# Mutating a nanobody against a Lacibacter DUF4397 domain-containing protein

A glutamine on a strand of the Lacibacter DUF4397 domain-containing protein sat at the centre of this site, hydrogen-bonded to the nanobody's CDR3 backbone. All structures and outcomes here came from prediction, with nothing measured in an assay.

Target: MNRTSMKKDRKQLLQLFLLLGVVSSLFYSCKKDMVRGAQMQVHVVNASVGSGSIELLQNLRSIGSFSYLTGLSANAAYRNVDSGFNDYRLRLSNTELAKWFFTNTSGRYSFFICDTATSSKLKYFFLEDAFDTTGLGKQSKIRLVHTSPDADVLELLTTKPSNLLEDSVLVSERAYDGNATATELATTSTFQNFYADTTVFIKLRKKTSGAILKQYQLQFTKGAVYSILVKGYAAKTDADSLSLSVIKHN

Starting nanobody: QVQLQESGGGLVQAGGSLRLSCAASGITISDYVVAWYRQTPGKQRERIAIILNSGITAYVDSVKGRFTISRDDAKNTMYLQMNSLIPEDTAVYYCNLGSTSTHSGDVFWGRGTQVTVSS

Computed backbone of the complex, before any changes:
Amino acid sequence: MNRTSMKKDRKQLLQLFLLLGVVSSLFYSCKKDMVRGAQMQVHVVNASVGSGSIELLQNLRSIGSFSYLTGLSANAAYRNVDSGFNDYRLRLSNTELAKWFFTNTSGRYSFFICDTATSSKLKYFFLEDAFDTTGLGKQSKIRLVHTSPDADVLELLTTKPSNLLEDSVLVSERAYDGNATATELATTSTFQNFYADTTVFIKLRKKTSGAILKQYQLQFTKGAVYSILVKGYAAKTDADSLSLSVIKHN
Amino acid sequence: QVQLQESGGGLVQAGGSLRLSCAASGITISDYVVAWYRQTPGKQRERIAIILNSGITAYVDSVKGRFTISRDDAKNTMYLQMNSLIPEDTAVYYCNLGSTSTHSGDVFWGRGTQVTVSS
């Protein structure tokens, strides 16, 4: 009587333990998959005139060190990092220049560093590199990014492909993006369709006076996406003077 | 040092003519686009005439047929012939050089010369 009852109870208890083990295993496996970190791609642009090598850290792990003019070459160099809410720091040698928290969704971003590399002056911001090249075919995409601290409010002009003597306004007003709000940076991030595979003049105009500050004869490749970067100082006349760089994103 | 020096401005009666000159020093104009701008108080500078290094020209409608831009690359000088002047042509006139480079974006401005057209 007692032997048969004890065997039945032990079998039921063993089955219960095995069931609990299987459920725990499934829950643990599901939890592991749910905590997998999302990623983003970042292209770093150091437009901080005369800076040394500035280190960017995410959660105290180095993304890399970037000397002045890094990321301003013709082709963007994206690297994978964590997306979401992160601790960011900028360091020059042993000096922390900046610390902040920031949230990015997964996707592609450009990170800009500008102004003087001191804790009181350095400016930095992300732009989302959100573009769709589907059906772009005969056109390019461009945006203007203004990282010149003293150049004031600018306009971006182009000539038409059929007439290098006829100007049109691409950007009617762009203030220095180093002081931009999140809403203003969202506007700066936006790419517009543009001419491709033809020569145009690209001009920077000072909004207040109408003075042309810079003029370049350029051509943009069909299907390509670009940032037109304003860098340097309007007050300088040497290699650190106001100039454009063209960054190709794809 | 690059300098652009305008001359030939002044006071003229309506219907009259002026010839503006702009002499460049410290730079050779042959690789630049040449333009003339004008500015009235409280307004942005307006480009009114342009001549490419190829010799192709264009004008804003308000000066077409009355103004002629030219360049003499051998003399390093640019010109604006202004005929049939009207009071609305009263402004400061600036000569301008704009780069044709893909890398150098240099732009140079003259100091400006006053043109006043009286009725």

Besides pairing with that glutamine, Gln215, the nanobody covered target Phe201 and gathered CDR2 around target Leu165. Numbering is sequential along each chain, and all mutations are in the nanobody.

## Thr57Ile, Thr100Pro, Val107Ala

Thr57 in CDR2 grazed target Leu165. In CDR3, Thr100 rested on target Phe201, and Val107 lay along target Ile212 through Gln215. The variant was predicted to bind much more weakly, with no reliable pose. Alanine may have cost packing, and proline may have distorted the loop.

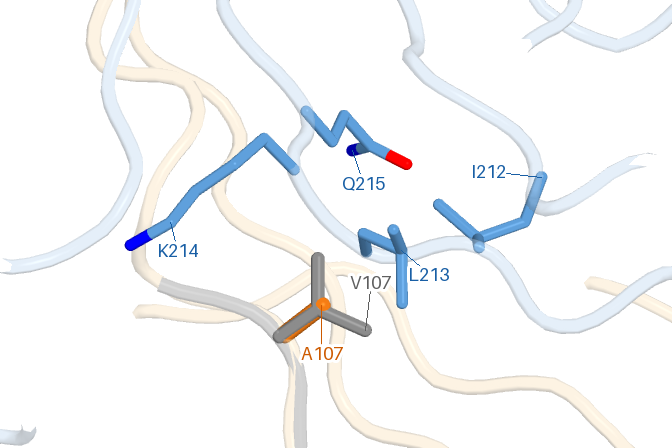
Val107Ala overlaid on the baseline pose by target Ile212 through Gln215, with the old side chain gray, the new orange and the target blue. In every panel, a dashed line is a polar contact in that particular model; some don't hold up in repeat predictions, and the text doesn't count them.

## Val33Trp, Thr57Met, Ser104Phe

Val33 in CDR1 contacted target Phe201, while Thr57 and Ser104 skimmed the interface. These mutations were expected to hurt badly. No dependable pose emerged, possibly because the larger side chains crowded the site.

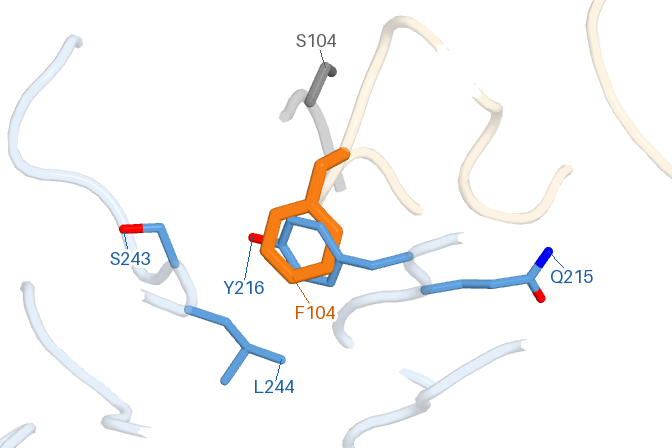
Ser104Phe overlaid on the baseline pose near target Gln215 and Tyr216.

## Ile50Leu, Ser99Ile, Gly105Ala

Ile50 in CDR2 leaned on target Leu165, and the backbones of Ser99 and Gly105 hydrogen-bonded to target Gln215. Predicted binding was far weaker, and the placement uncertain. Added bulk may have disturbed the backbone pairing.

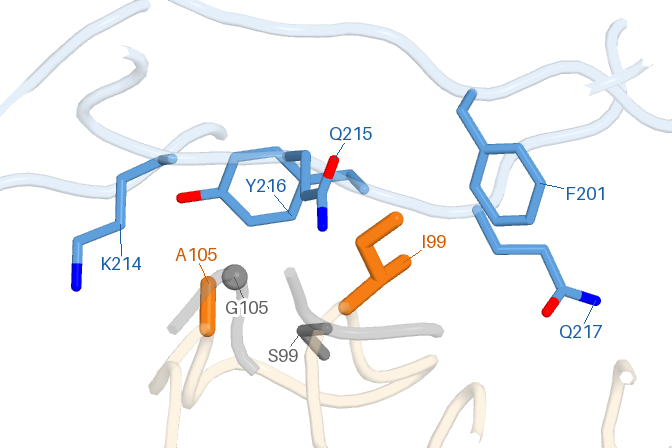
Gly105Ala and Ser99Ile beside target Lys214 through Gln217.

## Thr100Arg, Gly105Tyr, Asp106Phe

On the target, Phe201 met Thr100, Gln215 paired with Gly105, and Lys214 formed a salt bridge with Asp106. The set was predicted to be strongly deleterious and gave no credible pose. Phenylalanine cannot form that bridge, which may have contributed.

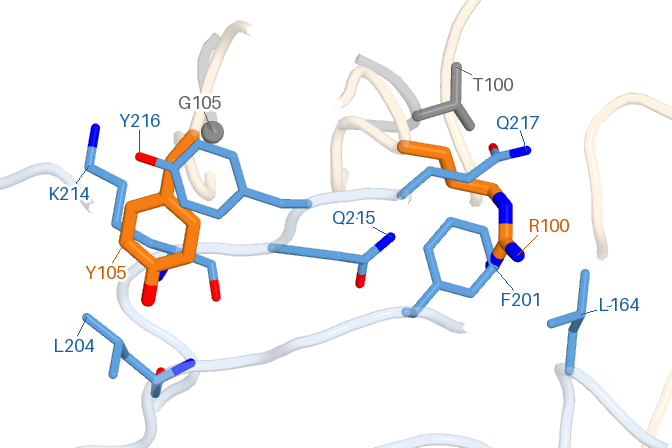
Gly105Tyr and Thr100Arg overlaid on the baseline pose near target Phe201 and Gln215.

## Ser101Leu, Gly105Tyr, Val107Asp

Ser101 and Gly105 paired with the backbones of target Gln217 and Gln215, and Val107 rested against the same strand. Much weaker binding was predicted, without a settled pose. Burying aspartate's charge in valine's place was plausibly costly.

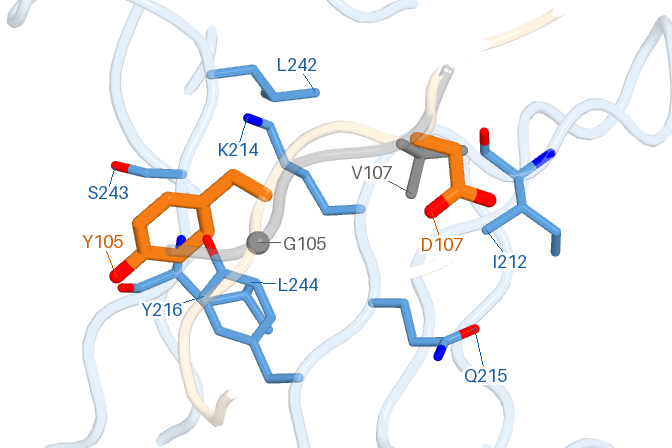
Val107Asp and Gly105Tyr overlaid on the baseline pose near target Ile212 and Gln215.

## Leu52Lys, Gly98Lys, Ser99Lys

Leu52 in CDR2 covered target Leu165, while Gly98 brushed target Gln215 and Ser99 bonded to it. The lysines were expected to hurt greatly. The pose was unresolved, perhaps through lost hydrophobic contact and repulsion from target Lys203 and Lys214.

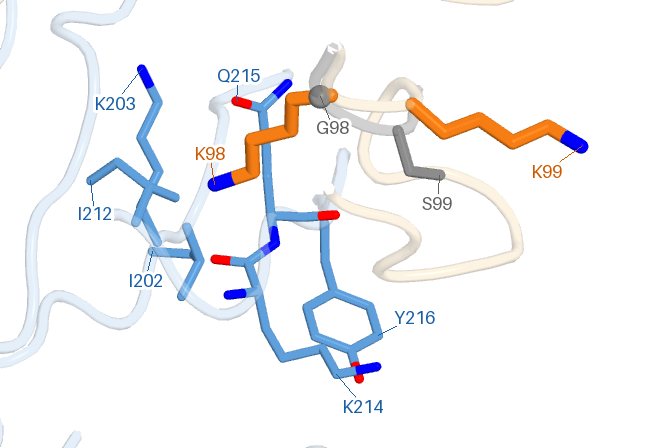
Gly98Lys and Ser99Lys overlaid on the baseline pose near target Lys203 and Lys214.

## Thr102Lys, His103Asp, Ser104Asn

These CDR3 residues lay loosely over target Gln215 through Leu218. The variant was predicted to bind more tightly and became the baseline. Its new residues made the same faint contacts, which did not explain the gain.

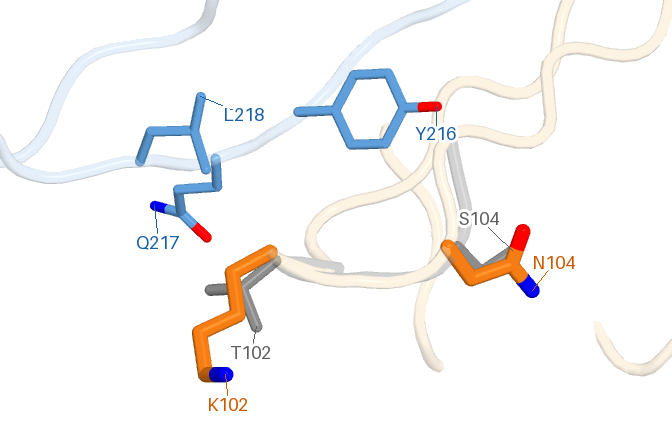
Thr102Lys and Ser104Asn beside target Tyr216, Gln217 and Leu218.

## Ile56Val, Gly98His, Gly105Asp

Ile56 in CDR2 grazed target Leu164, while Gly98 skimmed target Gln215 and Gly105 paired with it. Predicted binding fell far below the new baseline, with no trustworthy pose. Glycine allows backbone angles that other residues resist, and position 105 may have needed that freedom.

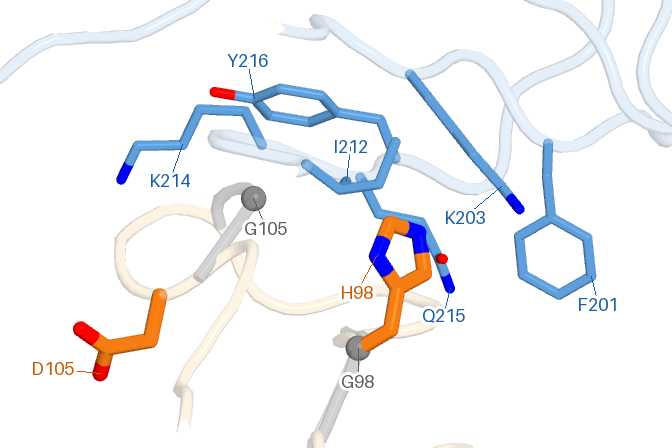
Gly105Asp and Gly98His overlaid on the baseline pose around target Gln215.

## Val33Thr, Gly98Tyr, Val107Phe

Val33 touched target Phe201, Gly98 just reached target Gln215, and Val107 lined the strand. This combination was predicted to be highly deleterious. It could not be placed reliably, perhaps because the aromatic rings lacked room.

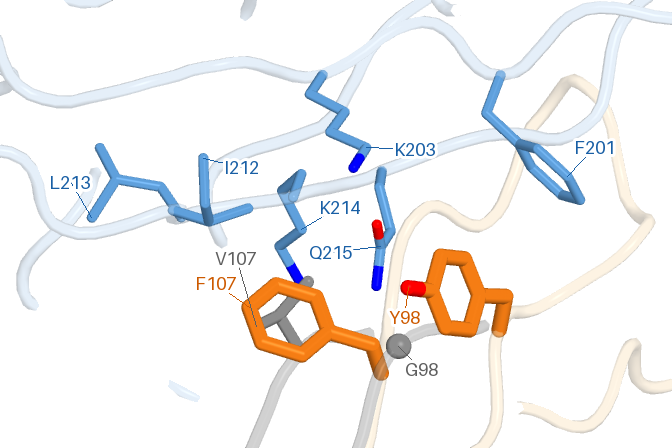
Val107Phe and Gly98Tyr beside target Ile212 through Gln215.

## Ile50Val, Gly105Ser, Asp106Ser

The original residues engaged target Leu165, Gln215 and Lys214, respectively. Replacing them was expected to hurt severely, and left the pose undefined. Trimmed packing, a less flexible backbone and a missing salt bridge could each have mattered.

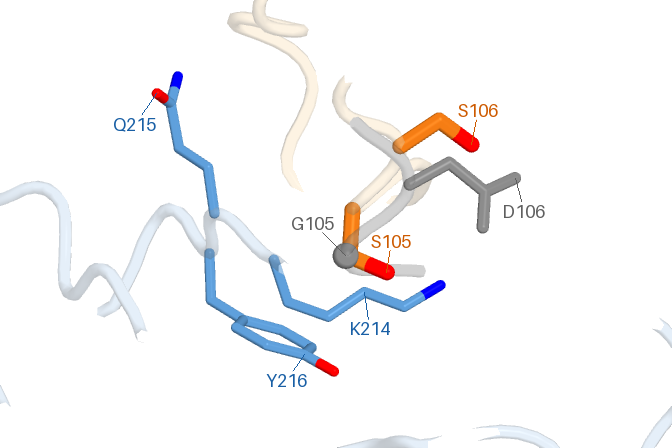
Gly105Ser and Asp106Ser beside target Lys214, Gln215 and Tyr216.

## Tyr59Phe, Ser99Thr, Asn104Asp

Tyr59 in CDR2 brushed target Leu165, Ser99 bonded to target Gln215, and Asn104 skimmed target Gln215 and Tyr216. The variant was predicted to bind far more weakly. All those contacts persisted, leaving the loss unexplained.

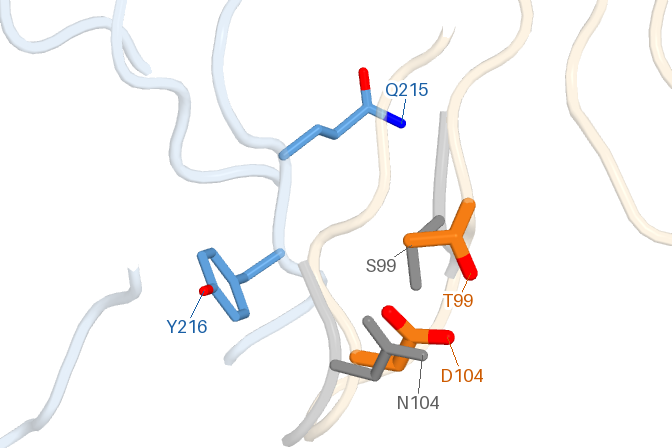
Ser99Thr and Asn104Asp beside target Gln215 and Tyr216.

## Ser99Arg, Ser101Gly, Val107Arg

Both serines held the target strand through their backbones, and Val107 sat against it. The mutations were predicted to be very deleterious, with no convincing pose. Long, positive arginines probably suited the surroundings of target Lys203 and Lys214 poorly.

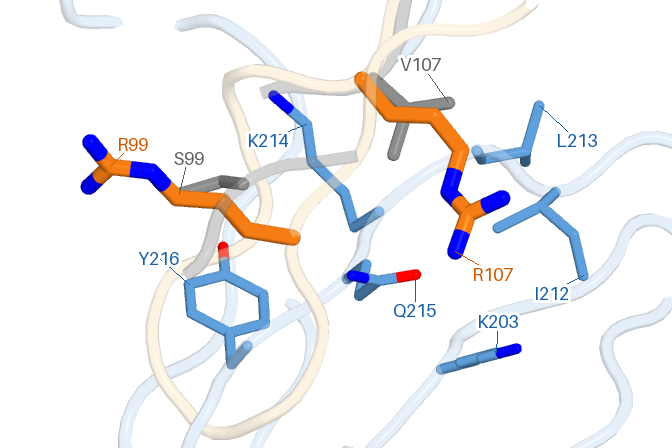
Val107Arg and Ser99Arg overlaid on the baseline pose near target Lys203 and Lys214.

## Val34Leu, Gly98Leu, Thr100Ala

Val34 in CDR1 had no consistent target contact, Gly98 grazed target Gln215, and Thr100 rested on target Phe201. Together the mutations were expected to help, and this became the baseline. Leu98 now pressed against target Gln215, which Val107 relinquished, and Ala100 met target Gln217. Leu34 still made no stable contact. Leu98 may have filled spare space, although no variant isolated its effect.

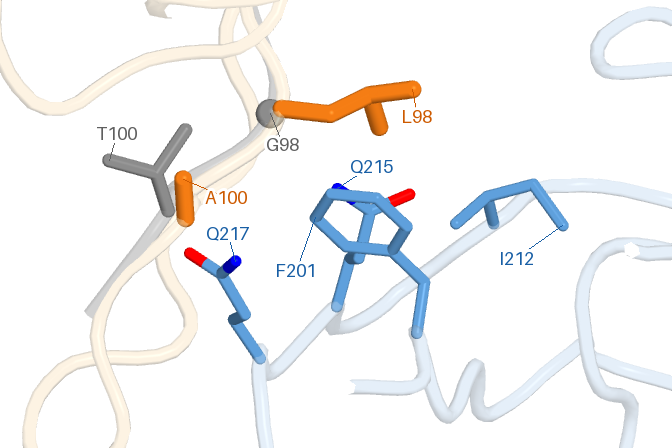
Thr100Ala and Gly98Leu among target Phe201, Ile212, Gln215 and Gln217.

## Ile50Trp, Ile56Phe, Ser99Tyr

Ile50 contacted target Leu165, Ile56 brushed target Leu164, and Ser99 bonded to target Gln215. Weaker binding was predicted, and the pose shifted. Trp50 hydrogen-bonded to the backbone of target Pro161, Phe56 met target Ser162, and Tyr99 lay against a patch including target Phe201, its backbone bond moving to Gln217. Nanobody Leu52, Ala58 and Leu98 lost their packing on target Leu164, Leu165 and Gln215, respectively, which may have outweighed the new contacts.

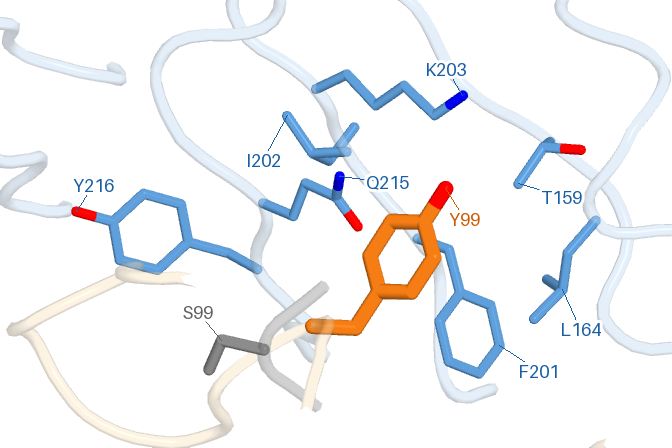
Ser99Tyr among target Leu164, Phe201, Lys203 and Gln215.

## Ile50His, Ser101His, Val107Ser

Ile50 covered target Leu165, Ser101 paired with target Gln217, and Val107 rested on target Leu213 and Lys214. The variant was predicted to bind much more weakly and had no clear pose. Making both hydrophobic positions polar probably eroded their packing.

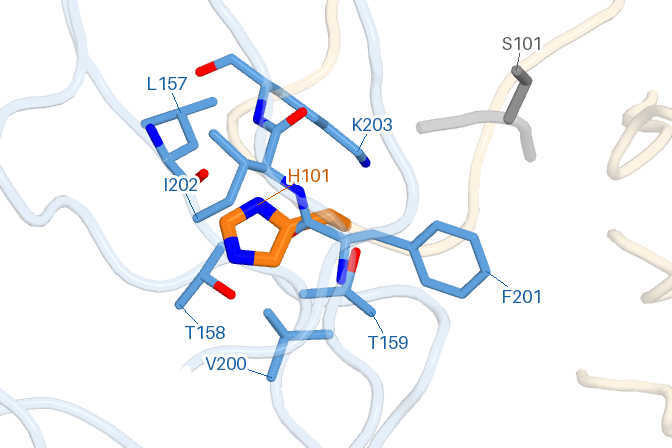
Ser101His overlaid on the baseline pose near target Thr159 and Phe201.

## The resulting nanobody

The best design carried Val34Leu, Gly98Leu, Thr100Ala, Thr102Lys, His103Asp and Ser104Asn. It was predicted to bind far more tightly than the start, with moderate confidence in the modelled interface.

Final sequence: QVQLQESGGGLVQAGGSLRLSCAASGITISDYVLAWYRQTPGKQRERIAIILNSGITAYVDSVKGRFTISRDDAKNTMYLQMNSLIPEDTAVYYCNLLSASKDNGDVFWGRGTQVTVSS

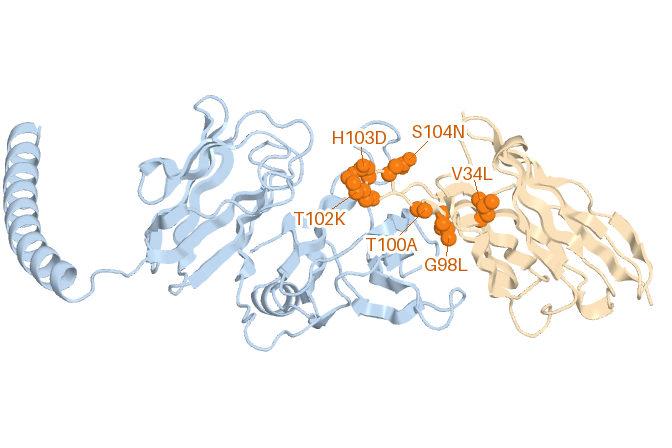
The final complex, with the target pale blue, the nanobody pale orange and mutated side chains as orange spheres.

## What this target wants

The predictions favored a CDR3 whose backbone bonded to target Gln215 and Gln217 through Ser99, Ser101 and Gly105, followed by an acidic Asp106 for target Lys214 and a compact, hydrophobic Val107. Gains came with an aliphatic Leu98, a small Ala100 and the polar Lys102, Asp103 and Asn104.

Elsewhere they favored modest hydrophobic side chains at nanobody positions 33, 50, 52 and 58, covering target Leu164, Leu165 and Phe201. Framework Arg47, never mutated, kept its salt bridge to target Asp167.

Every variant that replaced Ile50, Ser99, Gly105 or Val107 was predicted to bind more weakly, as were those adding positive charge near target Lys203 and Lys214. Those are the changes to avoid first, though mutations always came in groups, so each single-position preference remains an inference.